# Fitting a nanobody to a loop-rich site on serine acetyltransferase

A surface built mostly from loops asks a binder to cover greasy side chains while satisfying the polar backbone and charged groups between them. The site studied here, on serine acetyltransferase from Legionella oakridgensis, posed this problem by mixing isoleucines and methionines with lysine, arginine and histidine. All structures and binding outcomes below are predictions drawn from modelled interfaces, not measurements.

Target sequence: MSDQIRLLVIGGGAQAKYVLETCGLMQVEVIAVMNLQSDHELTWVGYYNTRVVPFDLSAHNILRLGATHAIICTASPKEKERLWNIVSKVRLRSYSVIHPTAIIASTAKIGMGTIINAGSIIQPFAKIGNGVMIHSNVVIEHDVTVDNFANIAPNVTLAGWVKIGKSAIIYTGCNIIPTIEIGDFAIIGAGATVISNIPAQCKVAGVPAKEISTYRGEVTS

Starting nanobody sequence: QVQLVESGGGLVQAGGSLRLSCAASRRISSNYAMAWFRQAPGKEREFVAKINLNSDSTTYGDSVKGRFTISRDKGKNTVYLQMDSLKPEDTAVYYCAAMFAYIEDLSDEYADYWGQGTQVTVSS

This is the structural model for those sequences.
Amino acid sequence: MSDQIRLLVIGGGAQAKYVLETCGLMQVEVIAVMNLQSDHELTWVGYYNTRVVPFDLSAHNILRLGATHAIICTASPKEKERLWNIVSKVRLRSYSVIHPTAIIASTAKIGMGTIINAGSIIQPFAKIGNGVMIHSNVVIEHDVTVDNFANIAPNVTLAGWVKIGKSAIIYTGCNIIPTIEIGDFAIIGAGATVISNIPAQCKVAGVPAKEISTYRGEVTS
Amino acid sequence: QVQLVESGGGLVQAGGSLRLSCAASRRISSNYAMAWFRQAPGKEREFVAKINLNSDSTTYGDSVKGRFTISRDKGKNTVYLQMDSLKPEDTAVYYCAAMFAYIEDLSDEYADYWGQGTQVTVSS
Repeated sequence: MSDQIRLLVIGGGAQAKYVLETCGLMQVEVIAVMNLQSDHELTWVGYYNTRVVPFDLSAHNILRLGATHAIICTASPKEKERLWNIVSKVRLRSYSVIHPTAIIASTAKIGMGTIINAGSIIQPFAKIGNGVMIHSNVVIEHDVTVDNFANIAPNVTLAGWVKIGKSAIIYTGCNIIPTIEIGDFAIIGAGATVISNIPAQCKVAGVPAKEISTYRGEVTS
Repeated sequence: QVQLVESGGGLVQAGGSLRLSCAASRRISSNYAMAWFRQAPGKEREFVAKINLNSDSTTYGDSVKGRFTISRDKGKNTVYLQMDSLKPEDTAVYYCAAMFAYIEDLSDEYADYWGQGTQVTVSS
């Protein structure tokens, strides 16, 4: 009946560093960092007294590791969703890692597998989906929705009733005025001020934000 | 490790009251709610009540609203379930749990820590 959290961190990039730091503060056991890029050494993991294991999400390996929960730490929303679908098919529960300095209103809702970093503020009636990355010092005002796998970079401000589409990427320091809707897979360039709705897969930048030329060949990742 | 230990169960006549206690072996993160679930014989475990540790906001299952009250003692890492106007259908094993505070779904799949349970029997 009693379960103990034995967290598997999937991916060894920058998001994993945040997760290991926050888990240390919260005394959550991280049993391993699963390295997605076996040709890259993750020597920094030793600082946190945990180990690196090769990528293997088979049921046998998960049982052998003794893992109970997982957090996916890839930067790419597309890769995070792919791994999410794999994790959902094994006996691992997604775990949301929330920094203790984050301020979260009592009526806010947060999905699983979501990371919320230090100093972020989530206001009343906001809804944050699954697998969302919310970096440091992000302000999410009342009634905002952030759909699954969106990535919200540091120091972004989302004003009231803003809607962020699935897998959208909002780069550092963006400001989005009230009621704006950002489409799925949209990319908002660093420092942009968004004053009108942004279509799906659209890339914008600047003050005020305007569409920049669509990058041929790579629109999502 | 966090250990949760329930106490206060027993036999009571319909219409009576019981108070359940759940003691945690250490302080639990404010990202959790302390919750009570119950399981009657042959039935699935169902949500009874929770109290969010960051705000003391409470939520109750429909079948117990107005009859049960969840509360806590911050200084003792202890959560209480005051059960009034008990009915035979309240007969179950009652489990203390710590579950993610911000989830809309009140399913037991979001509970990370569980007690061993305490029996409550309500005679007609």

Residues are numbered sequentially along each chain, not by an antibody scheme. The starting design engaged the target mainly through its third complementarity-determining region, CDR3. Binder F100 and Y102 lay against a hydrophobic patch around target I98 and I110, while binder D112 and Y113 met target I5. A script chose the mutations and applied each trial to the current lead, initially this starting design.

## 1. F100→I + E104→M

In summary, F100→I + E104→M was a large predicted setback. In the lead's CDR3, F100 rested against target S96, I98, I110 and M112, while E104 lay along target K109 and formed a salt bridge with K127. The variant had no reliable pose. Losing either the broad ring or the negative charge could have been responsible.

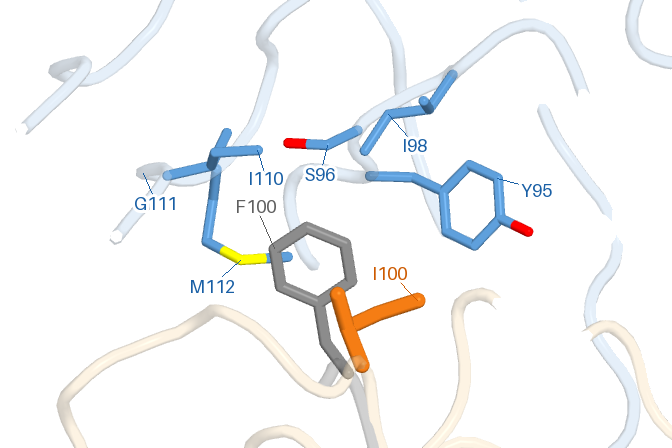
F100→I overlaid on the lead's pose near target I98, I110 and M112, with the old side chain gray, the new one orange and target residues blue. The close-ups each come from a single predicted structure, whose polar contacts are dashed; a bond that most other predictions lack is treated as absent in the text.

## 2. Y113→K

The modelled interface for Y113→K was far worse than that of the current lead. Y113, at the end of CDR3, had leaned on target I5, and with lysine no dependable binding mode emerged. A flexible, charged chain probably covered the isoleucine less well than a flat ring did.

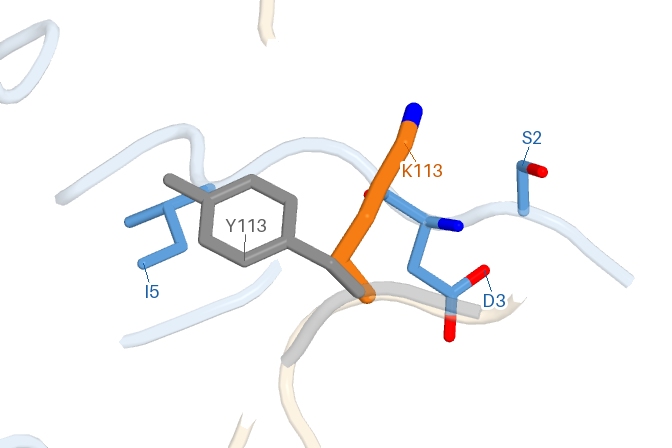
Y113→K overlaid on the lead's pose beside target S2, D3 and I5.

## 3. Y102→F

Applied to this binder, Y102→F was predicted to be highly detrimental. Y102 in CDR3 touched target I98, I104 and I110 and shared a backbone-to-backbone hydrogen bond with I110. Phenylalanine retains both ring and backbone, yet the variant could not be placed with confidence. The hydroxyl appeared to matter, although no identified contact explained why.

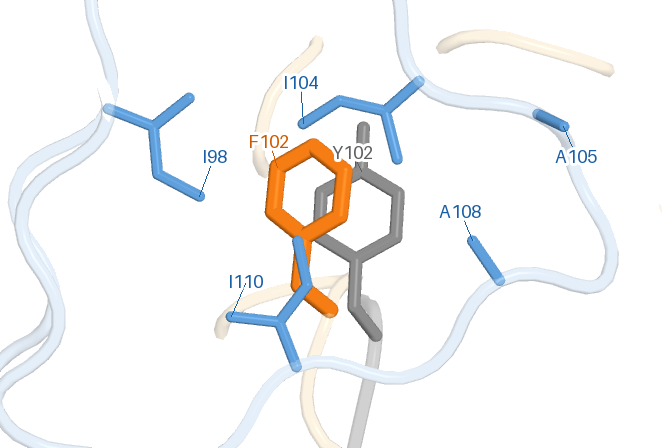
Y102→F overlaid on the lead's pose among target I98, I104 and I110.

## 4. N52→R + L53→W

N52→R + L53→W amounted to a major setback in the prediction. Neither of these CDR2 residues had a consistent contact with the target, and the variant's position was uncertain. No lost contact accounted for this, though the two bulkier side chains may have disturbed neighbouring binder loops.

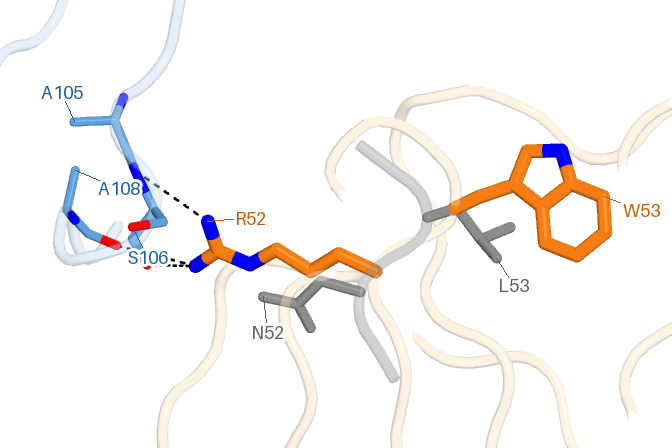
N52→R + L53→W near target A105, S106 and A108.

## 5. S30→R + F100→L

With S30→R + F100→L, the computed interface fell far below the current lead's. S30 in CDR1 had no stable target partner, whereas F100 spanned the patch from target S96 to M112. No credible pose remained. Leucine may have been a poor substitute for the ring, but the added arginine could also have been at fault.

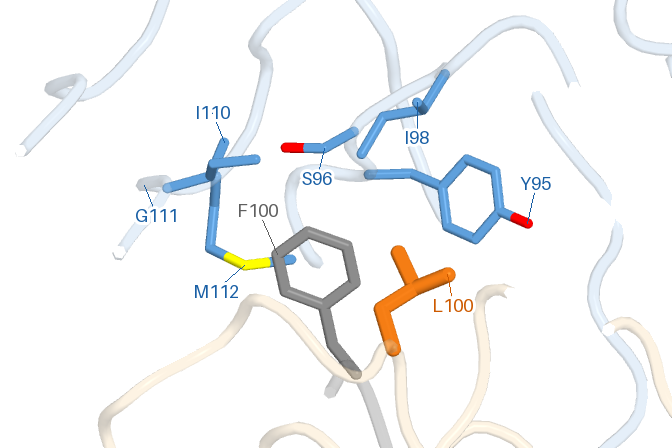
F100→L overlaid on the lead's pose near target S96, I98, I110 and M112.

## 6. D112→H + Y113→K

In this binder, D112→H + Y113→K was expected to harm binding severely. D112 in CDR3 touched target I5, hydrogen-bonded to H69 and formed a salt bridge with R93. Histidine could not supply that negative charge, and the variant lacked a trustworthy pose. Because Y113→K had been very damaging alone, the histidine's own cost remained unknown.

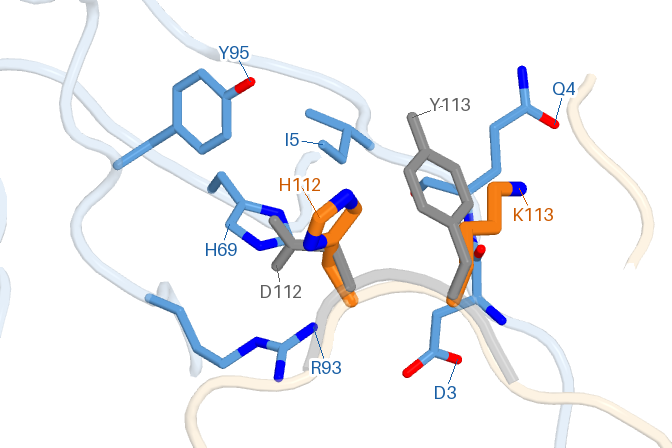
D112→H + Y113→K overlaid on the lead's pose near target I5, H69 and R93.

## 7. S29→H

The predicted verdict on S29→H was a large setback. S29 in CDR1 only grazed target M26, and histidine left the binder without a well-defined placement. So light a contact hardly explained the loss; the imidazole ring may have been too bulky or wrongly shaped for this position.

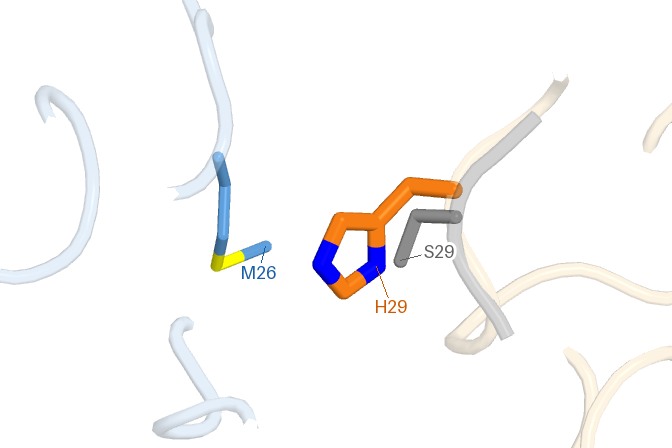
S29→H beside target M26.

## 8. Y113→L

Against the target, Y113→L gave a modelled interface much poorer than the current lead's. Leucine might seem a natural partner for target I5, yet the tyrosine's contact gave way to an unresolved pose. Hydrophobicity alone seemed insufficient, suggesting a need for the tyrosine's shape or hydroxyl.

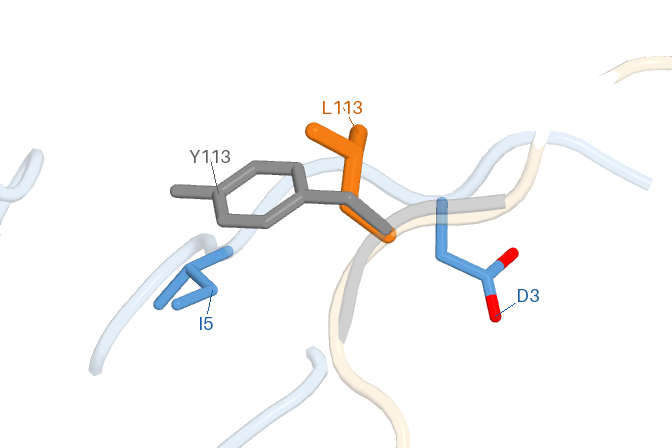
Y113→L overlaid on the lead's pose beside target D3 and I5.

## 9. Y102→W

Introducing Y102→W was predicted to weaken binding greatly. Tyrosine had fitted against target I98, I104 and I110, whereas tryptophan yielded no convincing complex. Together with the phenylalanine result, this implied that an aromatic ring was not enough, and that tyrosine's particular dimensions and polar tip suited the position.

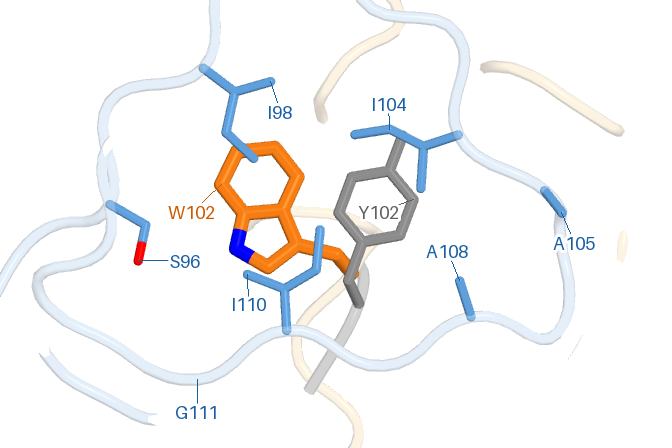
Y102→W overlaid on the lead's pose among target I98, I104 and I110.

## 10. Y113→E

In summary, Y113→E was a severe predicted setback. Glutamate replaced the ring on target I5 with a carboxylate, and the binder could no longer be positioned reliably. Positive, negative and aliphatic replacements had now all fared badly, pointing to loss of the tyrosine itself as the likely common cause.

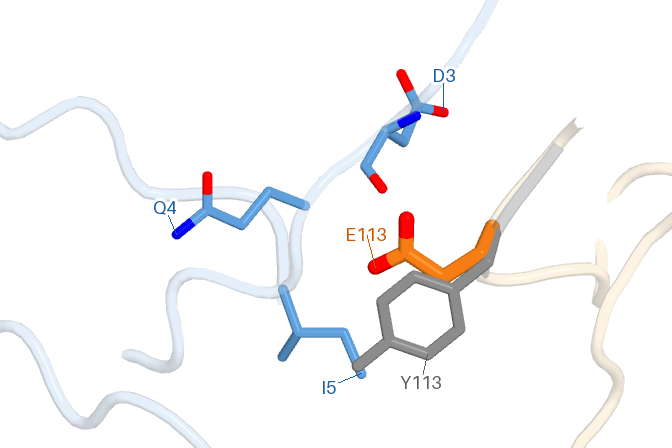
Y113→E overlaid on the lead's pose near target D3, Q4 and I5.

## 11. D112→Q

The computed interface for D112→Q was far weaker than that of the current lead. Glutamine can hydrogen-bond, but it is longer than aspartate and uncharged, and the variant had no secure pose. This single mutation suggested that a short acid was needed to engage target H69 and R93 together.

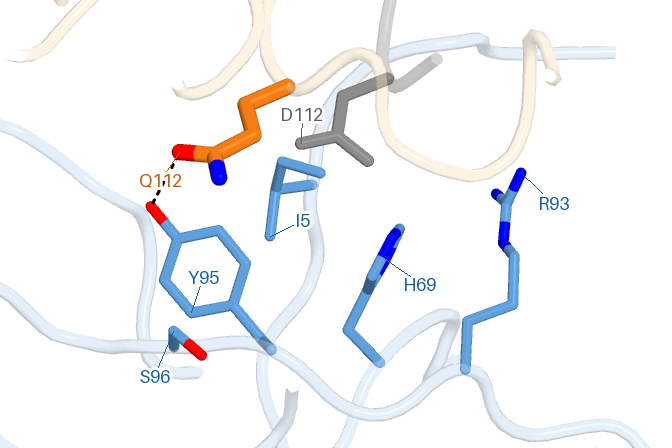
D112→Q near target I5, H69 and R93.

## 12. Y32→L

Applied to the lead, Y32→L was predicted to be very harmful. Y32 in CDR1 merely brushed target I5 and Y95, yet leucine left the binding mode in doubt. Those contacts did not explain so large an effect. The tyrosine may also have supported the binder's own loops.

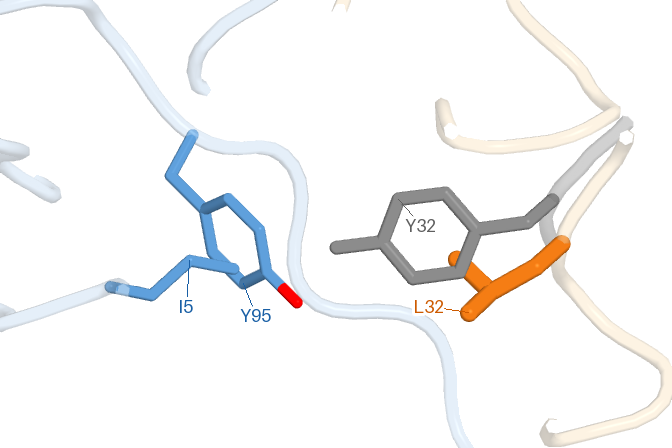
Y32→L overlaid on the lead's pose beside target I5 and Y95.

## 13. N31→M + F100→M

N31→M + F100→M came out as a large predicted setback. N31 in CDR1 and F100 both rested on target I98, and the double methionine variant found no dependable placement. Every non-aromatic replacement of F100 had fared badly, consistent with a need for a ring, although each had come with a second mutation.

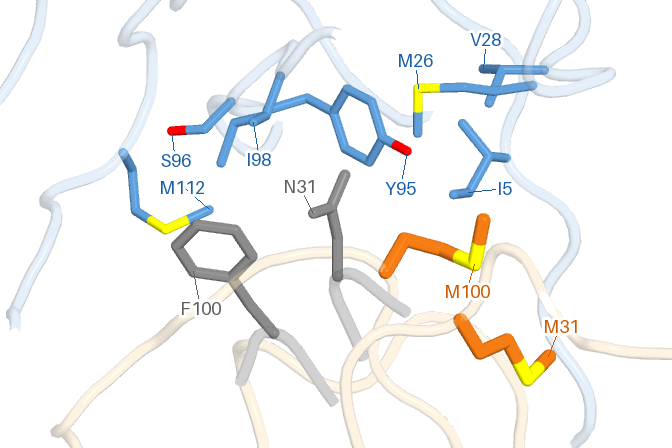
N31→M + F100→M overlaid on the lead's pose near target S96, I98 and M112.

## 14. Y102→F + I103→Q

For Y102→F + I103→Q, the modelled interface was much worse than the current lead's. The pair removed the tyrosine hydroxyl and put a polar amide where I103, in CDR3, had touched target M112. The resulting pose was unreliable. Y102→F alone had done comparable damage, so the trial showed only that glutamine did not rescue it.

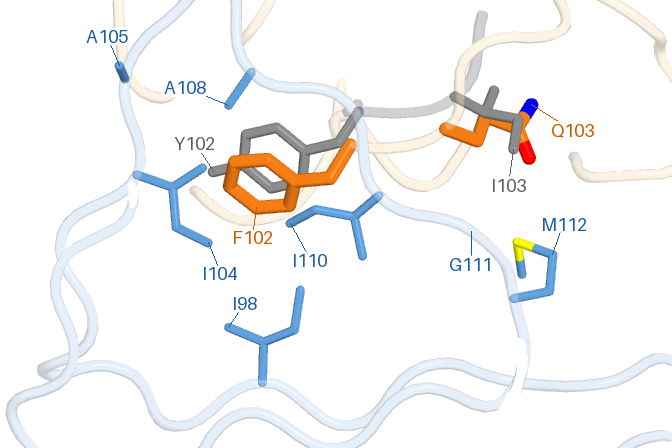
Y102→F + I103→Q overlaid on the lead's pose near target I104, I110 and M112.

## 15. S29→N

Applied to this binder, S29→N was predicted to benefit binding, and the variant became the current lead. Where serine had only skimmed target M26, asparagine settled against it. Given the histidine result, a modest extension of the side chain probably closed the gap without the demands of a rigid ring.

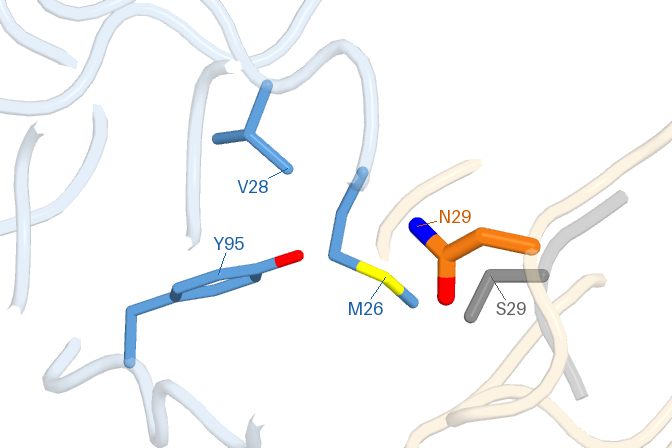
S29→N near target M26, V28 and Y95.

## 16. E109→S

In summary, E109→S was a neutral change in the prediction, and the lead carrying N29 was retained. In that lead, E109 in CDR3 made only glancing contact with target R93, whereas S109 formed a backbone hydrogen bond to it. Such a bond needs no particular side chain, and the glutamate's charge apparently contributed little.

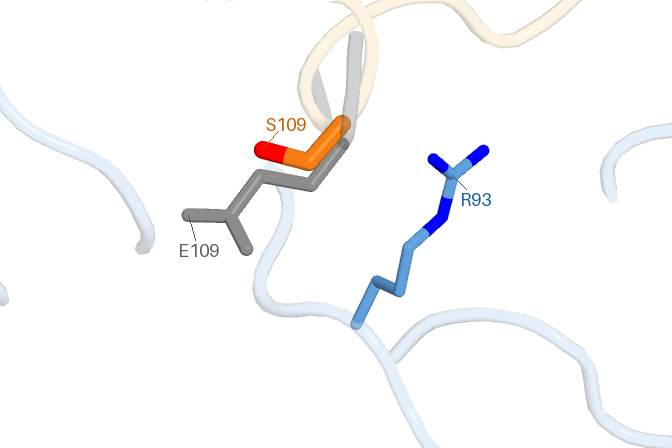
E109→S beside target R93.

## 17. F100→Y + E109→S

The modelled interface for F100→Y + E109→S was better than that of the current lead, and both mutations were kept. Y100 preserved the packing against target S96, I98, I110 and M112 and added hydrogen bonds to the backbone of I110 and G111. S109, like the glutamate, scarcely reached target R93, and binder I103 lost its contact with target M112. Since E109→S alone had been neutral, the gain probably came from the tyrosine, which kept the ring while offering a hydroxyl to the target's backbone.

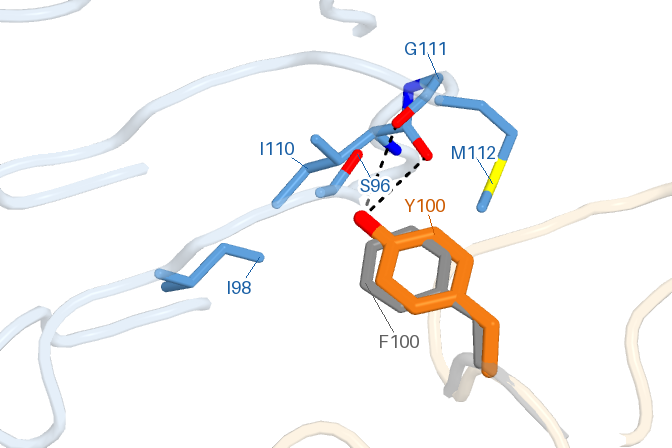
F100→Y among target S96, I98, I110, G111 and M112.

## What the predictions favor at this site

The best design carried S29→N + F100→Y + E109→S. It was predicted to bind far better than the starting nanobody, although confidence in its interface was only moderate.

Final nanobody sequence: QVQLVESGGGLVQAGGSLRLSCAASRRINSNYAMAWFRQAPGKEREFVAKINLNSDSTTYGDSVKGRFTISRDKGKNTVYLQMDSLKPEDTAVYYCAAMYAYIEDLSDSYADYWGQGTQVTVSS

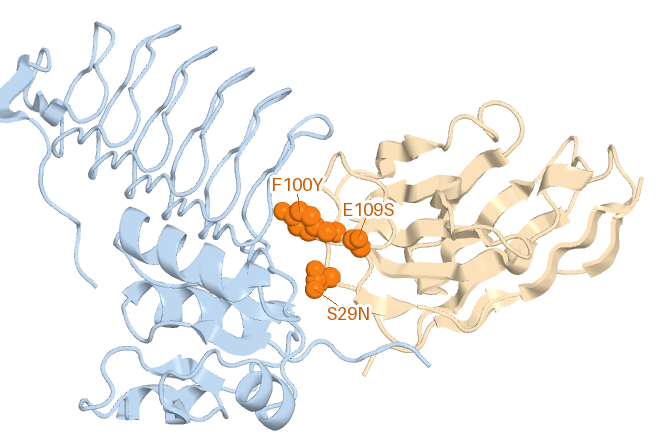
The final complex, with the target pale blue, the binder pale orange and the side chains that differ from the start shown as orange spheres.

The predictions favored tyrosine at binder positions 100 and 102, covering the patch around target I98 and I110. Y100 reached the target backbone through its hydroxyl, and Y102 paired with it through its own main chain. The other end of CDR3 called for a short acid, D112, against target H69 and R93, with Y113 covering target I5.

In CDR1, the favored residues were a compact amide at position 29, against target M26, and tyrosine at position 32, which hydrogen-bonded to target Y95 in the final model. Binder N31 also bonded to the backbone of target I98, though it was never varied alone. Position 109 accepted either glutamate or serine.

The predictions argued against replacing Y32, Y102 or Y113, neutralizing D112, or placing histidine at position 29. Non-aromatic residues at position 100 and bulky ones at 52 and 53 also looked unfavorable, but were tested only in combination. Overall, the modelled site favored rings that covered its hydrophobic residues, combined with polar groups placed to meet its backbone and basic side chains.